# Antibody variants against Chlamydia muridarum HPr

An arginine on a helix marks this site on the phosphocarrier protein HPr of Chlamydia muridarum, near a second helix bearing two methionines.

Target: MSGGDDLVLHNPVEDGELSAIFMIRNPSGIHVRPAGTIVKLFDGEDCEATFTYLGKTVNARSVMSILMLGASYNGEITVRIKGPSASRVMQKLAEVFNSGFGEL

Starting antibody Fv: VH: QVQLVQSGAEVKKPGSSVKVSCKASGGFSSEQIISWVRQAPGQGLEYLGEVQVPVNKINYNKKFKGRVTITADKSTSTAYMELSSLRSEDTAVYYCARPAEGIDLASSLFAYWGQGTMVTVSS VL: DVVMTQSPLSLPVTLGQPASISCRSSQSLVYIFGKNFLNWFQQRPGQSPRRLIYKASNRASGVPDRFSGSGSGTDFTLKISRVEAEDVGVYYCMQGFKLPYTFGQGTKLEIK

Structure prediction before any mutation:
């Protein structure tokens, strides 16, 4: 199992904020199903989160906002999560990005 | 309220192209996906691809590689599907469709359909 | 591509009797949250398709409760508890799990 994927990066903690960069590994990129998967990871979690792609930053807890990125295969998304749930959610995000959202 | 209104029926010769339009009568949502599906007479449904606006992300069914071009015009809230190098087996009704707005777009896929555009390819 | 296989392809039914349509996918339509990305559509004669069921078991708005969906993973079923005359048409399953989206061959429901 690839537990040491080099695409999961954490900056030093700043007021409970975590940051990581994830590569989009699935050929279809972030279409409606992957976007829904991402948003579902935040259900019931106490945090705020943003995704940044090619200079555009959106709310990671909205499917429509994530879709606005138009994120494609081999692209990179920078994730920033702040709040008590940040570490737990960041770990879940790493897992779904590494698996290509089940589309590999 | 929001309807997808497609252009009228077309009769085309083999080797030519057809461009079908799909207008969202209430305008595009701030983030809109318009998908295209066709149905040959007496046959099933076949997905062609989709365009996501305003970012202009396009996904094609590779089965139609190089023959399908999908575009959108944000200013007129209209999506287009162009099929080139037409063959008789391309005779079909062509539909556009979109998800409903809401929290779970993946569960609202193809919630609204256009009326269909009959394209007949014959010599 | 994910292959969707429906059975039966032709389904004559007596009015008031139940009907059942099977759909099998070549790969699982569920990922980490148990959601099954399986949809059912109805196409009445001469009309555009109409969505009936999403996420395998959820009825779309305006769909009568005699329609129900079930199943998980690769095996799915659409049931009509009591067939009515307006249920005549062709029924399609579709996977929304990965692009390109793919449909079953269709099941033609007729009143015998």
């Amino acid at each position: 199992m690839s537990g040491g994927d080099d695409l999961v990066l954490h900056n030093p903690v700043e007021d409970g904020e975590l940051s990581a960069i994830f590569m989009i590994r699935n050929p279809s990129g972030i279409h409606v199903r992957p976007a829904g998967t991402i948003v579902k990871l935040f259900d019931g979690e106490d945090c705020e989160a943003t995704f940044t792609y090619l200079g555009k930053t959106v709310n990671a807890r909205s499917v429509m906002s994530i879709l606005m990125l138009g994120a494609s295969y081999n692209g990179e998304i920078t994730v920033r999560i702040k709040g008590p749930s940040a570490s737990r959610v960041m770990q879940k995000l790493a897992e779904v990005f590494n698996s290509g959202f089940g589309e590999l | 309220q929001v309807q997808l209104v497609q252009s009228g029926a077309e009769v085309k010769k083999p080797g030519s192209s057809v461009k079908v339009s799909c207008k969202a009568s209430g305008g595009f949502s701030s983030e809109q996906i318009i998908s295209w599906v066709r149905q040959a007479p007496g046959q099933g449904l076949e997905y062609l691809g989709e365009v996501q606006v305003p970012v202009n992300k396009i996904n094609y069914n590779k089965k139609f590689k190089g023959r399908v071009t999908i575009t959108a015009d944000k200013s007129t809230s209209t999506a287009y599907m162009e099929l080139s190098s037409l063959r008789s087996e391309d005779t079909a009704v062509y539909y556009c469709a979109r998800p409903a707005e809401g929290i779970d777009l993946a569960s609202s896929l193809f919630a609204y359909w256009g009326q269909g555009t009959m394209v007949t390819v014959s010599s | 591509d994910v292959v969707m296989t429906q059975s039966p392809l032709s389904l004559p039914v007596t009015l008031g009797q139940p009907a059942s349509i099977s759909c099998r996918s070549s790969q699982s339509l569920v990922y980490i949250f148990g959601k099954n990305f399986l949809n059912w559509f109805q196409q009445r004669p001469g009309q555009s398709p109409r969505r009936l069921i999403y996420k395998a078991s959820n009825r779309a708005s305006g769909v009568p409760d005699r329609f129900s969906g079930s199943g998980s993973g690769t095996d799915f079923t659409l049931k009509i508890s009591r067939v009515e005359a307006e249920d005549v048409g062709v029924y399609y399953c579709m996977q929304g799990f990965k692009l390109p989206y793919t449909f079953g061959q269709g099941t033609k429901l007729e009143i015998k």

All structures are computed, and each mutation's effect is inferred from a model's rating of the interface, not measured. Numbering is sequential along each chain, and residues not assigned to the heavy or light chain belong to HPr.

## Heavy-chain Val31, light-chain Tyr35 and Trp37

Valine in place of heavy-chain Glu31 removes a side chain lying against Met64, Leu67 and Met68. Tyrosine replaces light-chain Lys35, which grazes Lys40, and tryptophan replaces light-chain Phe37, which rests on Arg33.

Predicted binding is greatly improved, and this design becomes the parent. The tyrosine hydrogen-bonds to Lys40, the tryptophan stays on Arg33, and the valine finds no lasting partner. Removing a positive charge near Lys40 may contribute, though no mutation is isolated.

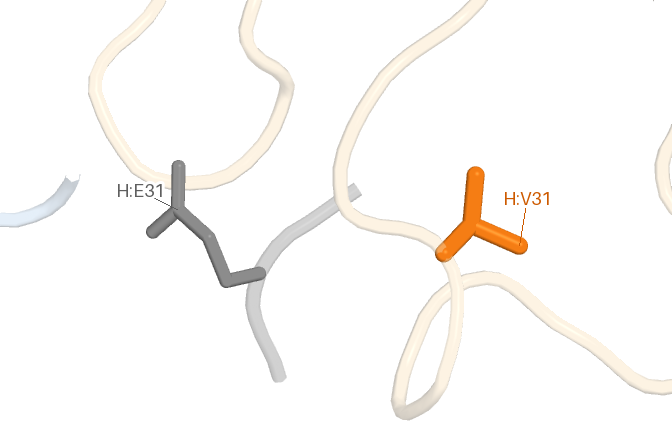
Valine (new, orange) in place of heavy-chain Glu31 (old, gray, overlaid on the new pose), with no target residue (otherwise blue) near enough to draw. Dashes in these pictures mark polar contacts in a single prediction; only those that persist from model to model count as bonds in the text.

## Heavy-chain Leu54, light-chain Gln99 and Ser101

Leucine replaces heavy-chain Pro54, which contacts Met68. Glutamine replaces light-chain Leu99, against Ser28 and His31, and serine replaces light-chain Tyr101, which skims His31 and Val32.

The design scores far below the parent. The leucine keeps Met68, but the glutamine holds only Ser28 and the serine has no stable contact. Uncovering His31 and Val32 may be the cost.

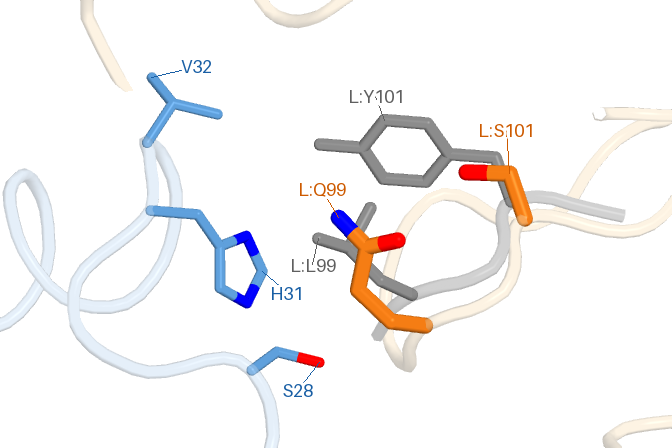
Light-chain Gln99 and Ser101 replacing leucine and tyrosine, with Ser28, His31 and Val32.

## Heavy-chain Trp32, Phe52 and Leu103

Tryptophan replaces heavy-chain Gln32, which touches Met64, and phenylalanine replaces heavy-chain Gln52, which hydrogen-bonds to the Ile30 backbone. Leucine replaces heavy-chain Ile103, just within reach of Val63.

Predicted binding is essentially unchanged, so the parent stays. The tryptophan keeps Met64 and the phenylalanine covers Met64, Leu67 and Met68, perhaps offsetting the lost hydrogen bond.

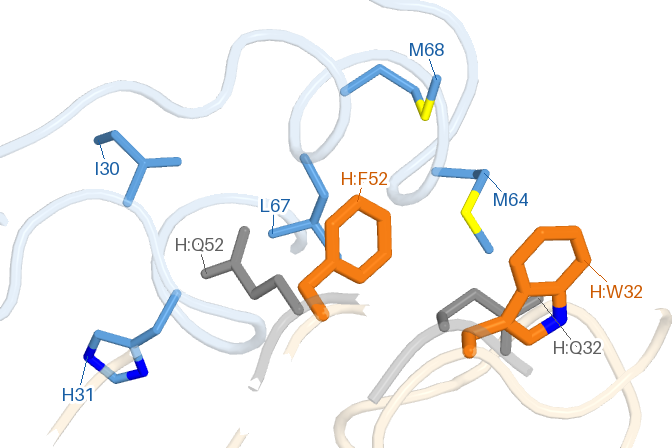
Heavy-chain Phe52 and Trp32 replacing glutamines, with Ile30, Met64, Leu67 and Met68.

## Heavy-chain Ala52, light-chain Leu96

This design has alanine in place of heavy-chain Gln52, the Ile30 partner, and leucine in place of light-chain Gly96, which brushes Arg33.

The pair is predicted to be advantageous and is carried forward. The alanine meets Met64, while the leucine still only brushes Arg33. Heavy-chain Ile33 and Val55 gain Met64 and Leu67 respectively, suggesting a closer fit against this nonpolar helix.

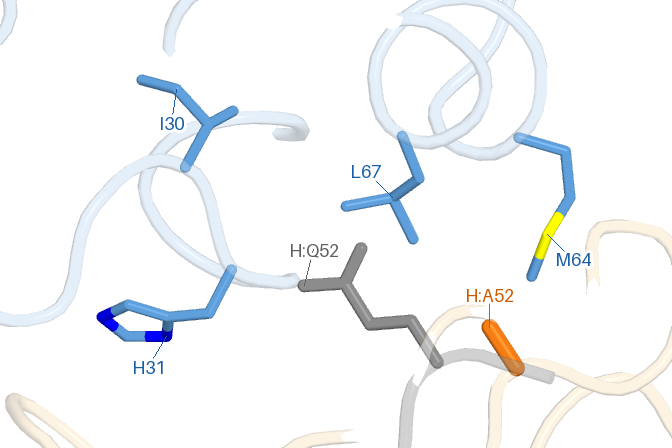
Alanine in place of heavy-chain Gln52, with Ile30, His31, Met64 and Leu67.

## Heavy-chain Lys55, light-chain Tyr97 and Arg98

Lysine replaces heavy-chain Val55, which sits on Leu67 and Met68. Tyrosine replaces light-chain Phe97, which contacts Arg33, Gly102 and Glu103, and arginine replaces light-chain Lys98, against Glu103.

These mutations are predicted to destabilize the complex severely, although the tyrosine and arginine both hydrogen-bond to the Gly102 backbone. The new lysine brings charge to a nonpolar patch and approaches HPr's Lys56, so repulsion is one plausible cause.

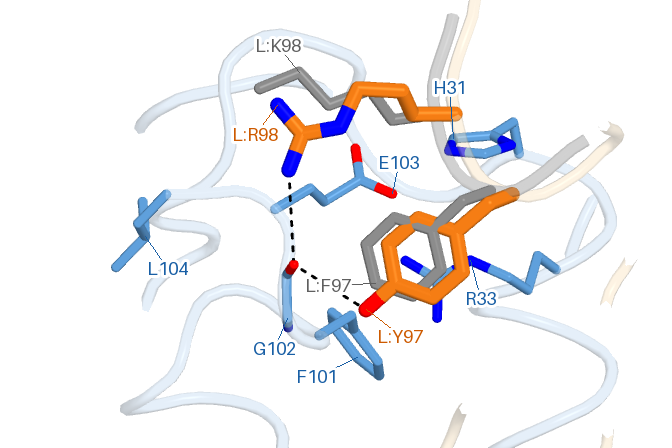
Light-chain Tyr97 and Arg98 replacing phenylalanine and lysine, with Arg33, Gly102 and Glu103.

## Light-chain Asn31, Tyr97 and Arg98

The same two light-chain mutations now accompany asparagine in place of light-chain Tyr31, which lies against Val96, Phe101 and Gly102 and hydrogen-bonds to Ser99.

Predicted binding is sharply reduced. The asparagine only skims Arg33 and Thr37, while the other two add hydrogen bonds to HPr's C-terminal backbone. The repeated pair may be at fault, but is never tested alone.

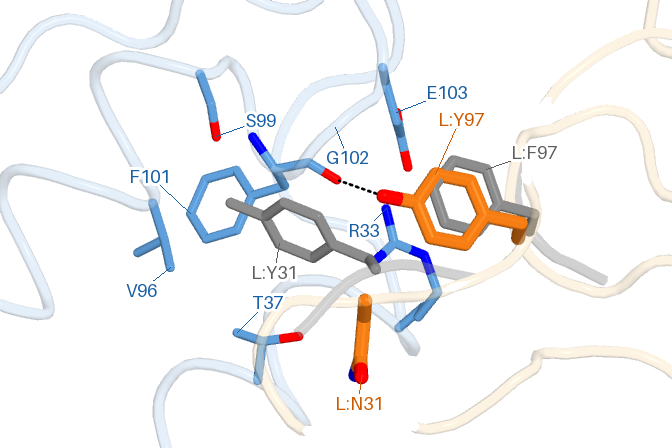
Light-chain Tyr97 and Asn31 replacing phenylalanine and tyrosine, with Arg33, Val96, Ser99 and Phe101.

## Light-chain Ser31, Arg37 and His98

Serine replaces light-chain Tyr31, the Ser99 partner. Arginine replaces light-chain Trp37, on Arg33, and histidine replaces light-chain Lys98, on Glu103.

The combination is predicted to be very damaging. The antibody cannot be placed reliably on HPr, so contacts offer no explanation, though an arginine facing Arg33 could be repelled.

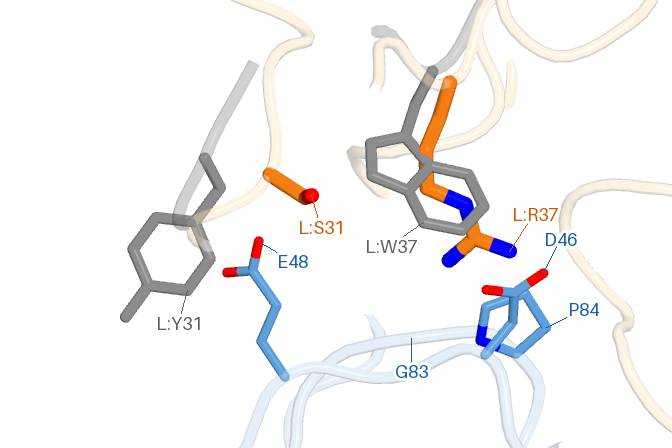
Light-chain Ser31 and Arg37, with the parent overlaid on the new pose near Asp46, Glu48, Gly83 and Pro84.

## Heavy-chain Glu31, light-chain Asp31 and Phe37

Glutamate returns in place of heavy-chain Val31, which lacks a partner, and phenylalanine in place of light-chain Trp37, on Arg33. Aspartate replaces light-chain Tyr31, against Val96, Phe101 and Gly102.

This design scores above the parent and succeeds it. The glutamate contacts Met64, the phenylalanine keeps Arg33, and light-chain Ile32 picks up Val96. The aspartate scarcely reaches Arg33, but may offer an attraction that neutral asparagine and serine cannot.

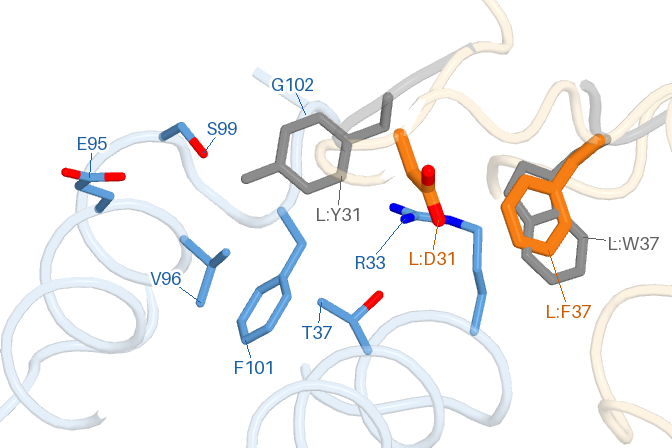
Light-chain Asp31 and Phe37 replacing tyrosine and tryptophan, with Arg33, Thr37, Val96 and Phe101.

## Heavy-chain Leu57, light-chain Glu37

Leucine replaces heavy-chain Lys57, which grazes Ile30 and Leu67, and glutamate replaces light-chain Phe37, on Arg33.

The pair is expected to hurt badly, even though the leucine meets Leu67 and the glutamate forms a salt bridge with Arg33. Light-chain Phe97 loses its backbone hydrogen bond to Arg33. The arginine's flat guanidinium group may prefer a ring to a carboxylate that must shed water.

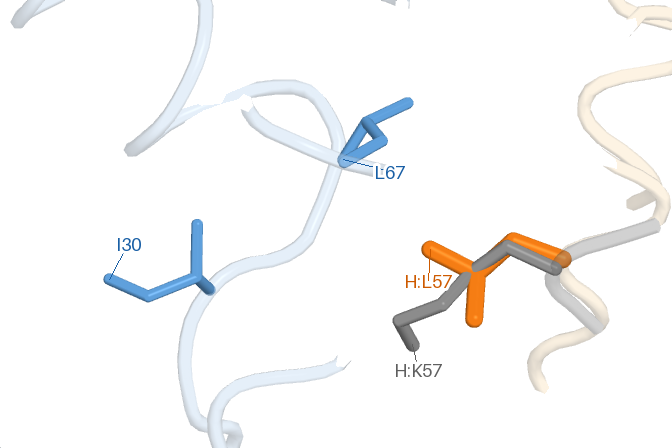
Leucine in place of heavy-chain Lys57, with Ile30 and Leu67.

## Light-chain Trp35 and Glu97

Tryptophan replaces light-chain Tyr35, against Lys40, and glutamate replaces light-chain Phe97, against Arg33 and Gly102.

Predicted binding is reduced. The tryptophan keeps Lys40, while the glutamate forms a salt bridge with Arg33 but gives up Gly102. Again, charge pairing seems a poor substitute for a ring.

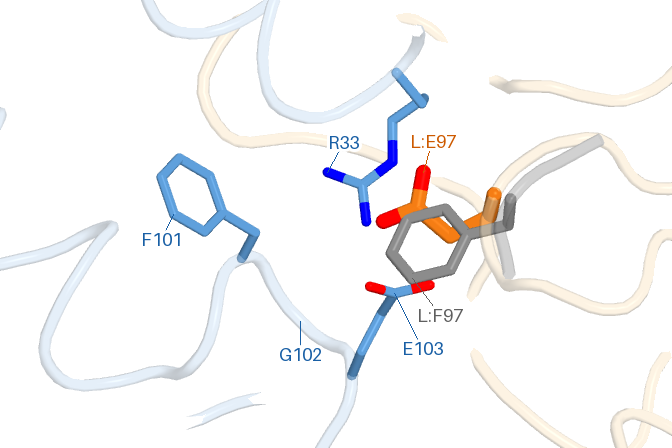
Glutamate in place of light-chain Phe97, with Arg33 and Gly102.

## Heavy-chain Tyr54, light-chain Leu32 and Gln97

Tyrosine replaces heavy-chain Pro54, now on Met64. Leucine replaces light-chain Ile32, on Thr37 and Val96, and glutamine replaces light-chain Phe97, on Arg33 and Gly102.

The result scores far below the parent. The glutamine hydrogen-bonds to both partners, but the tyrosine makes no persistent contact and the leucine loses Thr37. Lost nonpolar packing at any of the three could be responsible.

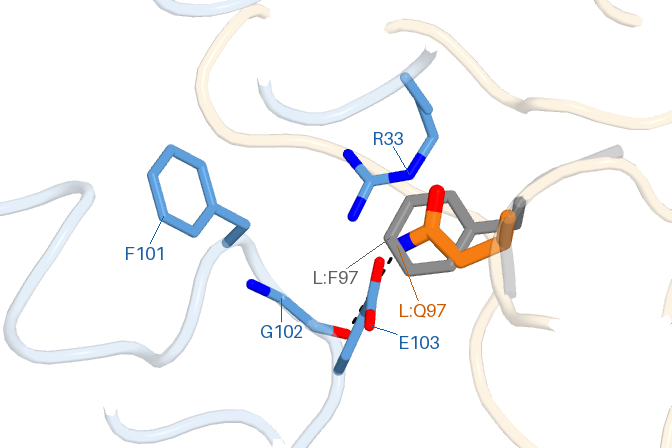
Glutamine in place of light-chain Phe97, with Arg33 and Gly102.

## Heavy-chain Lys55 and Gly106, light-chain Asn31

Lysine replaces heavy-chain Val55, on Met64 and Met68, and glycine replaces heavy-chain Ala106, on Val32 and Arg33. Asparagine replaces light-chain Asp31, at the edge of Arg33.

These mutations are predicted to destabilize the complex greatly, leaving no trustworthy arrangement to interpret. The lysine and asparagine each appear in earlier low-scoring designs, but their effects cannot be separated.

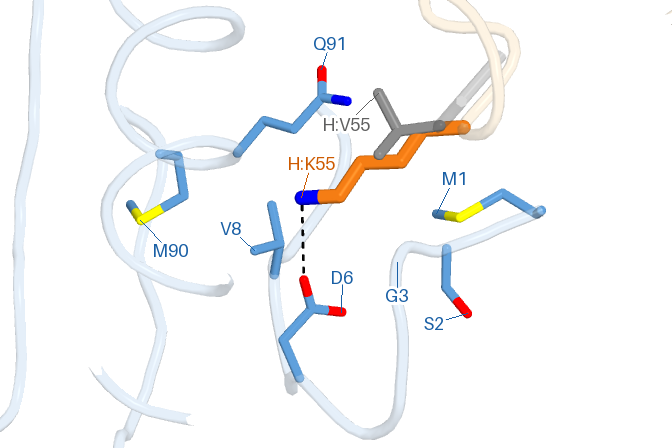
Lysine in place of heavy-chain Val55, with the parent overlaid on the new pose near Met1, Asp6 and Met90.

## Heavy-chain Gly55 and Val57, light-chain Glu35

Glycine replaces heavy-chain Val55, on both methionines, and valine replaces heavy-chain Lys57, loosely touching Ile30 and Leu67. Glutamate replaces light-chain Tyr35, on Lys40.

The set is predicted to be tolerated, without displacing the parent. The glycine hardly reaches Met68, but the valine contacts Met68 and Gly70 and the glutamate forms a salt bridge with Lys40, possibly compensating.

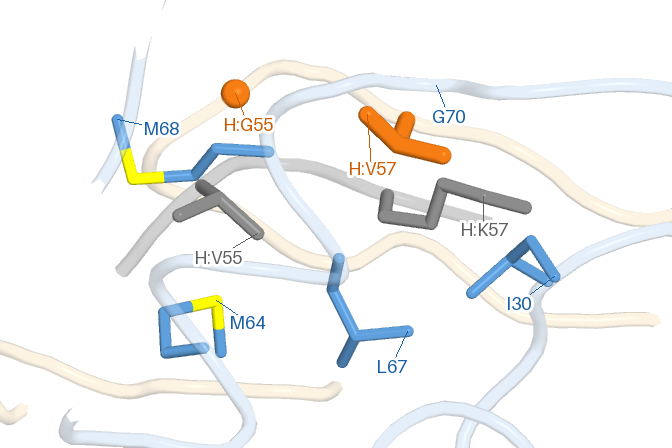
Heavy-chain Val57 and Gly55 replacing lysine and valine, with Met64, Met68 and Gly70.

## Heavy-chain Trp30, light-chain Leu33 and Tyr98

Tryptophan replaces heavy-chain Ser30, which skims Met64. Leucine replaces light-chain Phe33, against Thr37, Lys40 and Leu41, and tyrosine replaces light-chain Lys98, on Glu103.

The design scores about level with the parent, which stays. The tryptophan covers Ser62 and Met64 and the tyrosine hydrogen-bonds to the Gly102 backbone, while the leucine loses Thr37. Gains and losses may cancel.

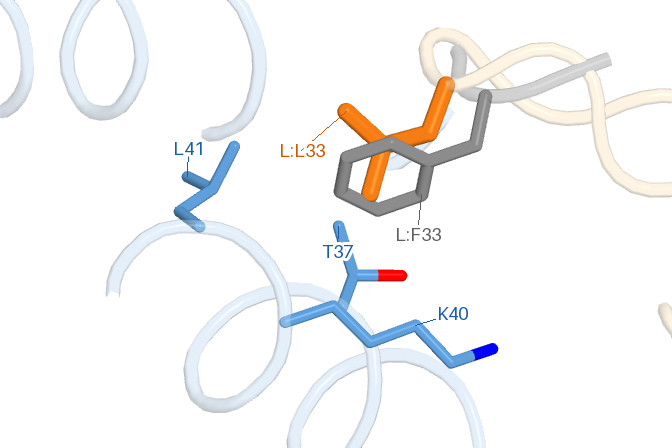
Leucine in place of light-chain Phe33, with Thr37, Lys40 and Leu41.

## Heavy-chain Phe31, light-chain Arg35

This design has phenylalanine in place of heavy-chain Glu31, on Met64, and arginine in place of light-chain Tyr35, on Lys40.

Predicted binding is about unchanged, and neither mutation is kept. The phenylalanine merely grazes Met64, and the arginine lies against Lys40 despite their like charges. Both positions appear permissive, perhaps because water can reach them.

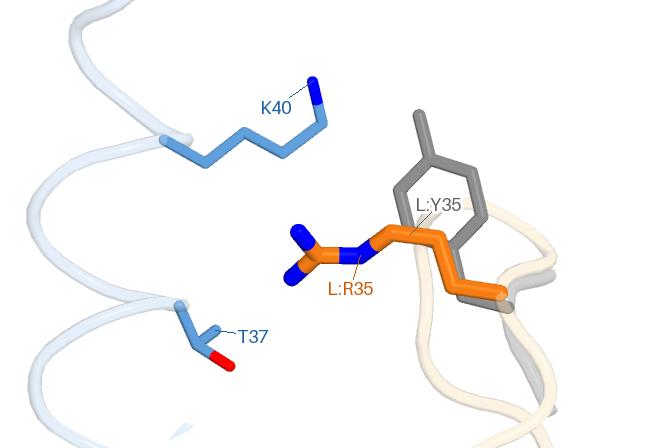
Arginine in place of light-chain Tyr35, with Thr37 and Lys40.

## The resulting design and the HPr site

The best design is the eighth: VH: QVQLVQSGAEVKKPGSSVKVSCKASGGFSSEQIISWVRQAPGQGLEYLGEVAVPVNKINYNKKFKGRVTITADKSTSTAYMELSSLRSEDTAVYYCARPAEGIDLASSLFAYWGQGTMVTVSS VL: DVVMTQSPLSLPVTLGQPASISCRSSQSLVDIFGYNFLNWFQQRPGQSPRRLIYKASNRASGVPDRFSGSGSGTDFTLKISRVEAEDVGVYYCMQLFKLPYTFGQGTKLEIK

It scores far above the start, carrying heavy-chain Ala52 and light-chain Asp31, Tyr35 and Leu96.

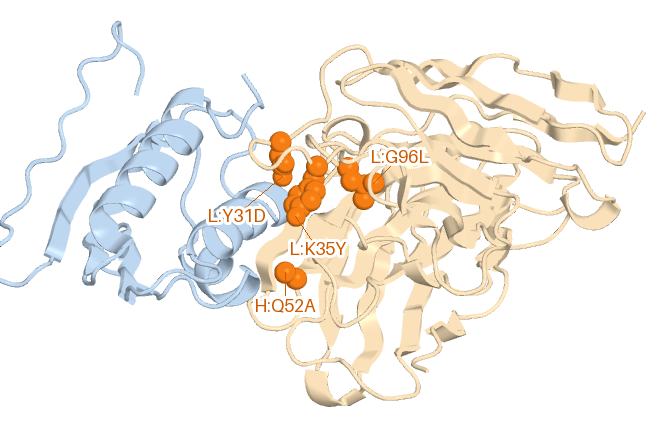
The final complex, with HPr pale blue, the antibody pale orange and side chains that differ from the start as orange spheres.

Because mutations come in groups, preferences at single positions remain inferences. Around Arg33, the predictions favor rings: phenylalanine at light-chain 97, whose backbone also hydrogen-bonds to the arginine, and phenylalanine or tryptophan at light-chain 37. Aspartate fits at the periphery, at light-chain 31.

Over Met64 and Met68 they favor compact nonpolar residues, namely heavy-chain Ala52, Pro54 and Val55. Nonpolar side chains also line the rest of the modelled site, with heavy-chain Ile33 and Ala106 on Val32, light-chain Ile32 and Phe33 on Thr37, and light-chain Leu99 on Ser28 and His31. Heavy-chain 31 and light-chain 35 accept varied chemistry.

The predictions disfavor designs that put lysine at heavy-chain 55 or trade either ring at Arg33 for a charged or more polar side chain, even when a salt bridge or extra hydrogen bond results.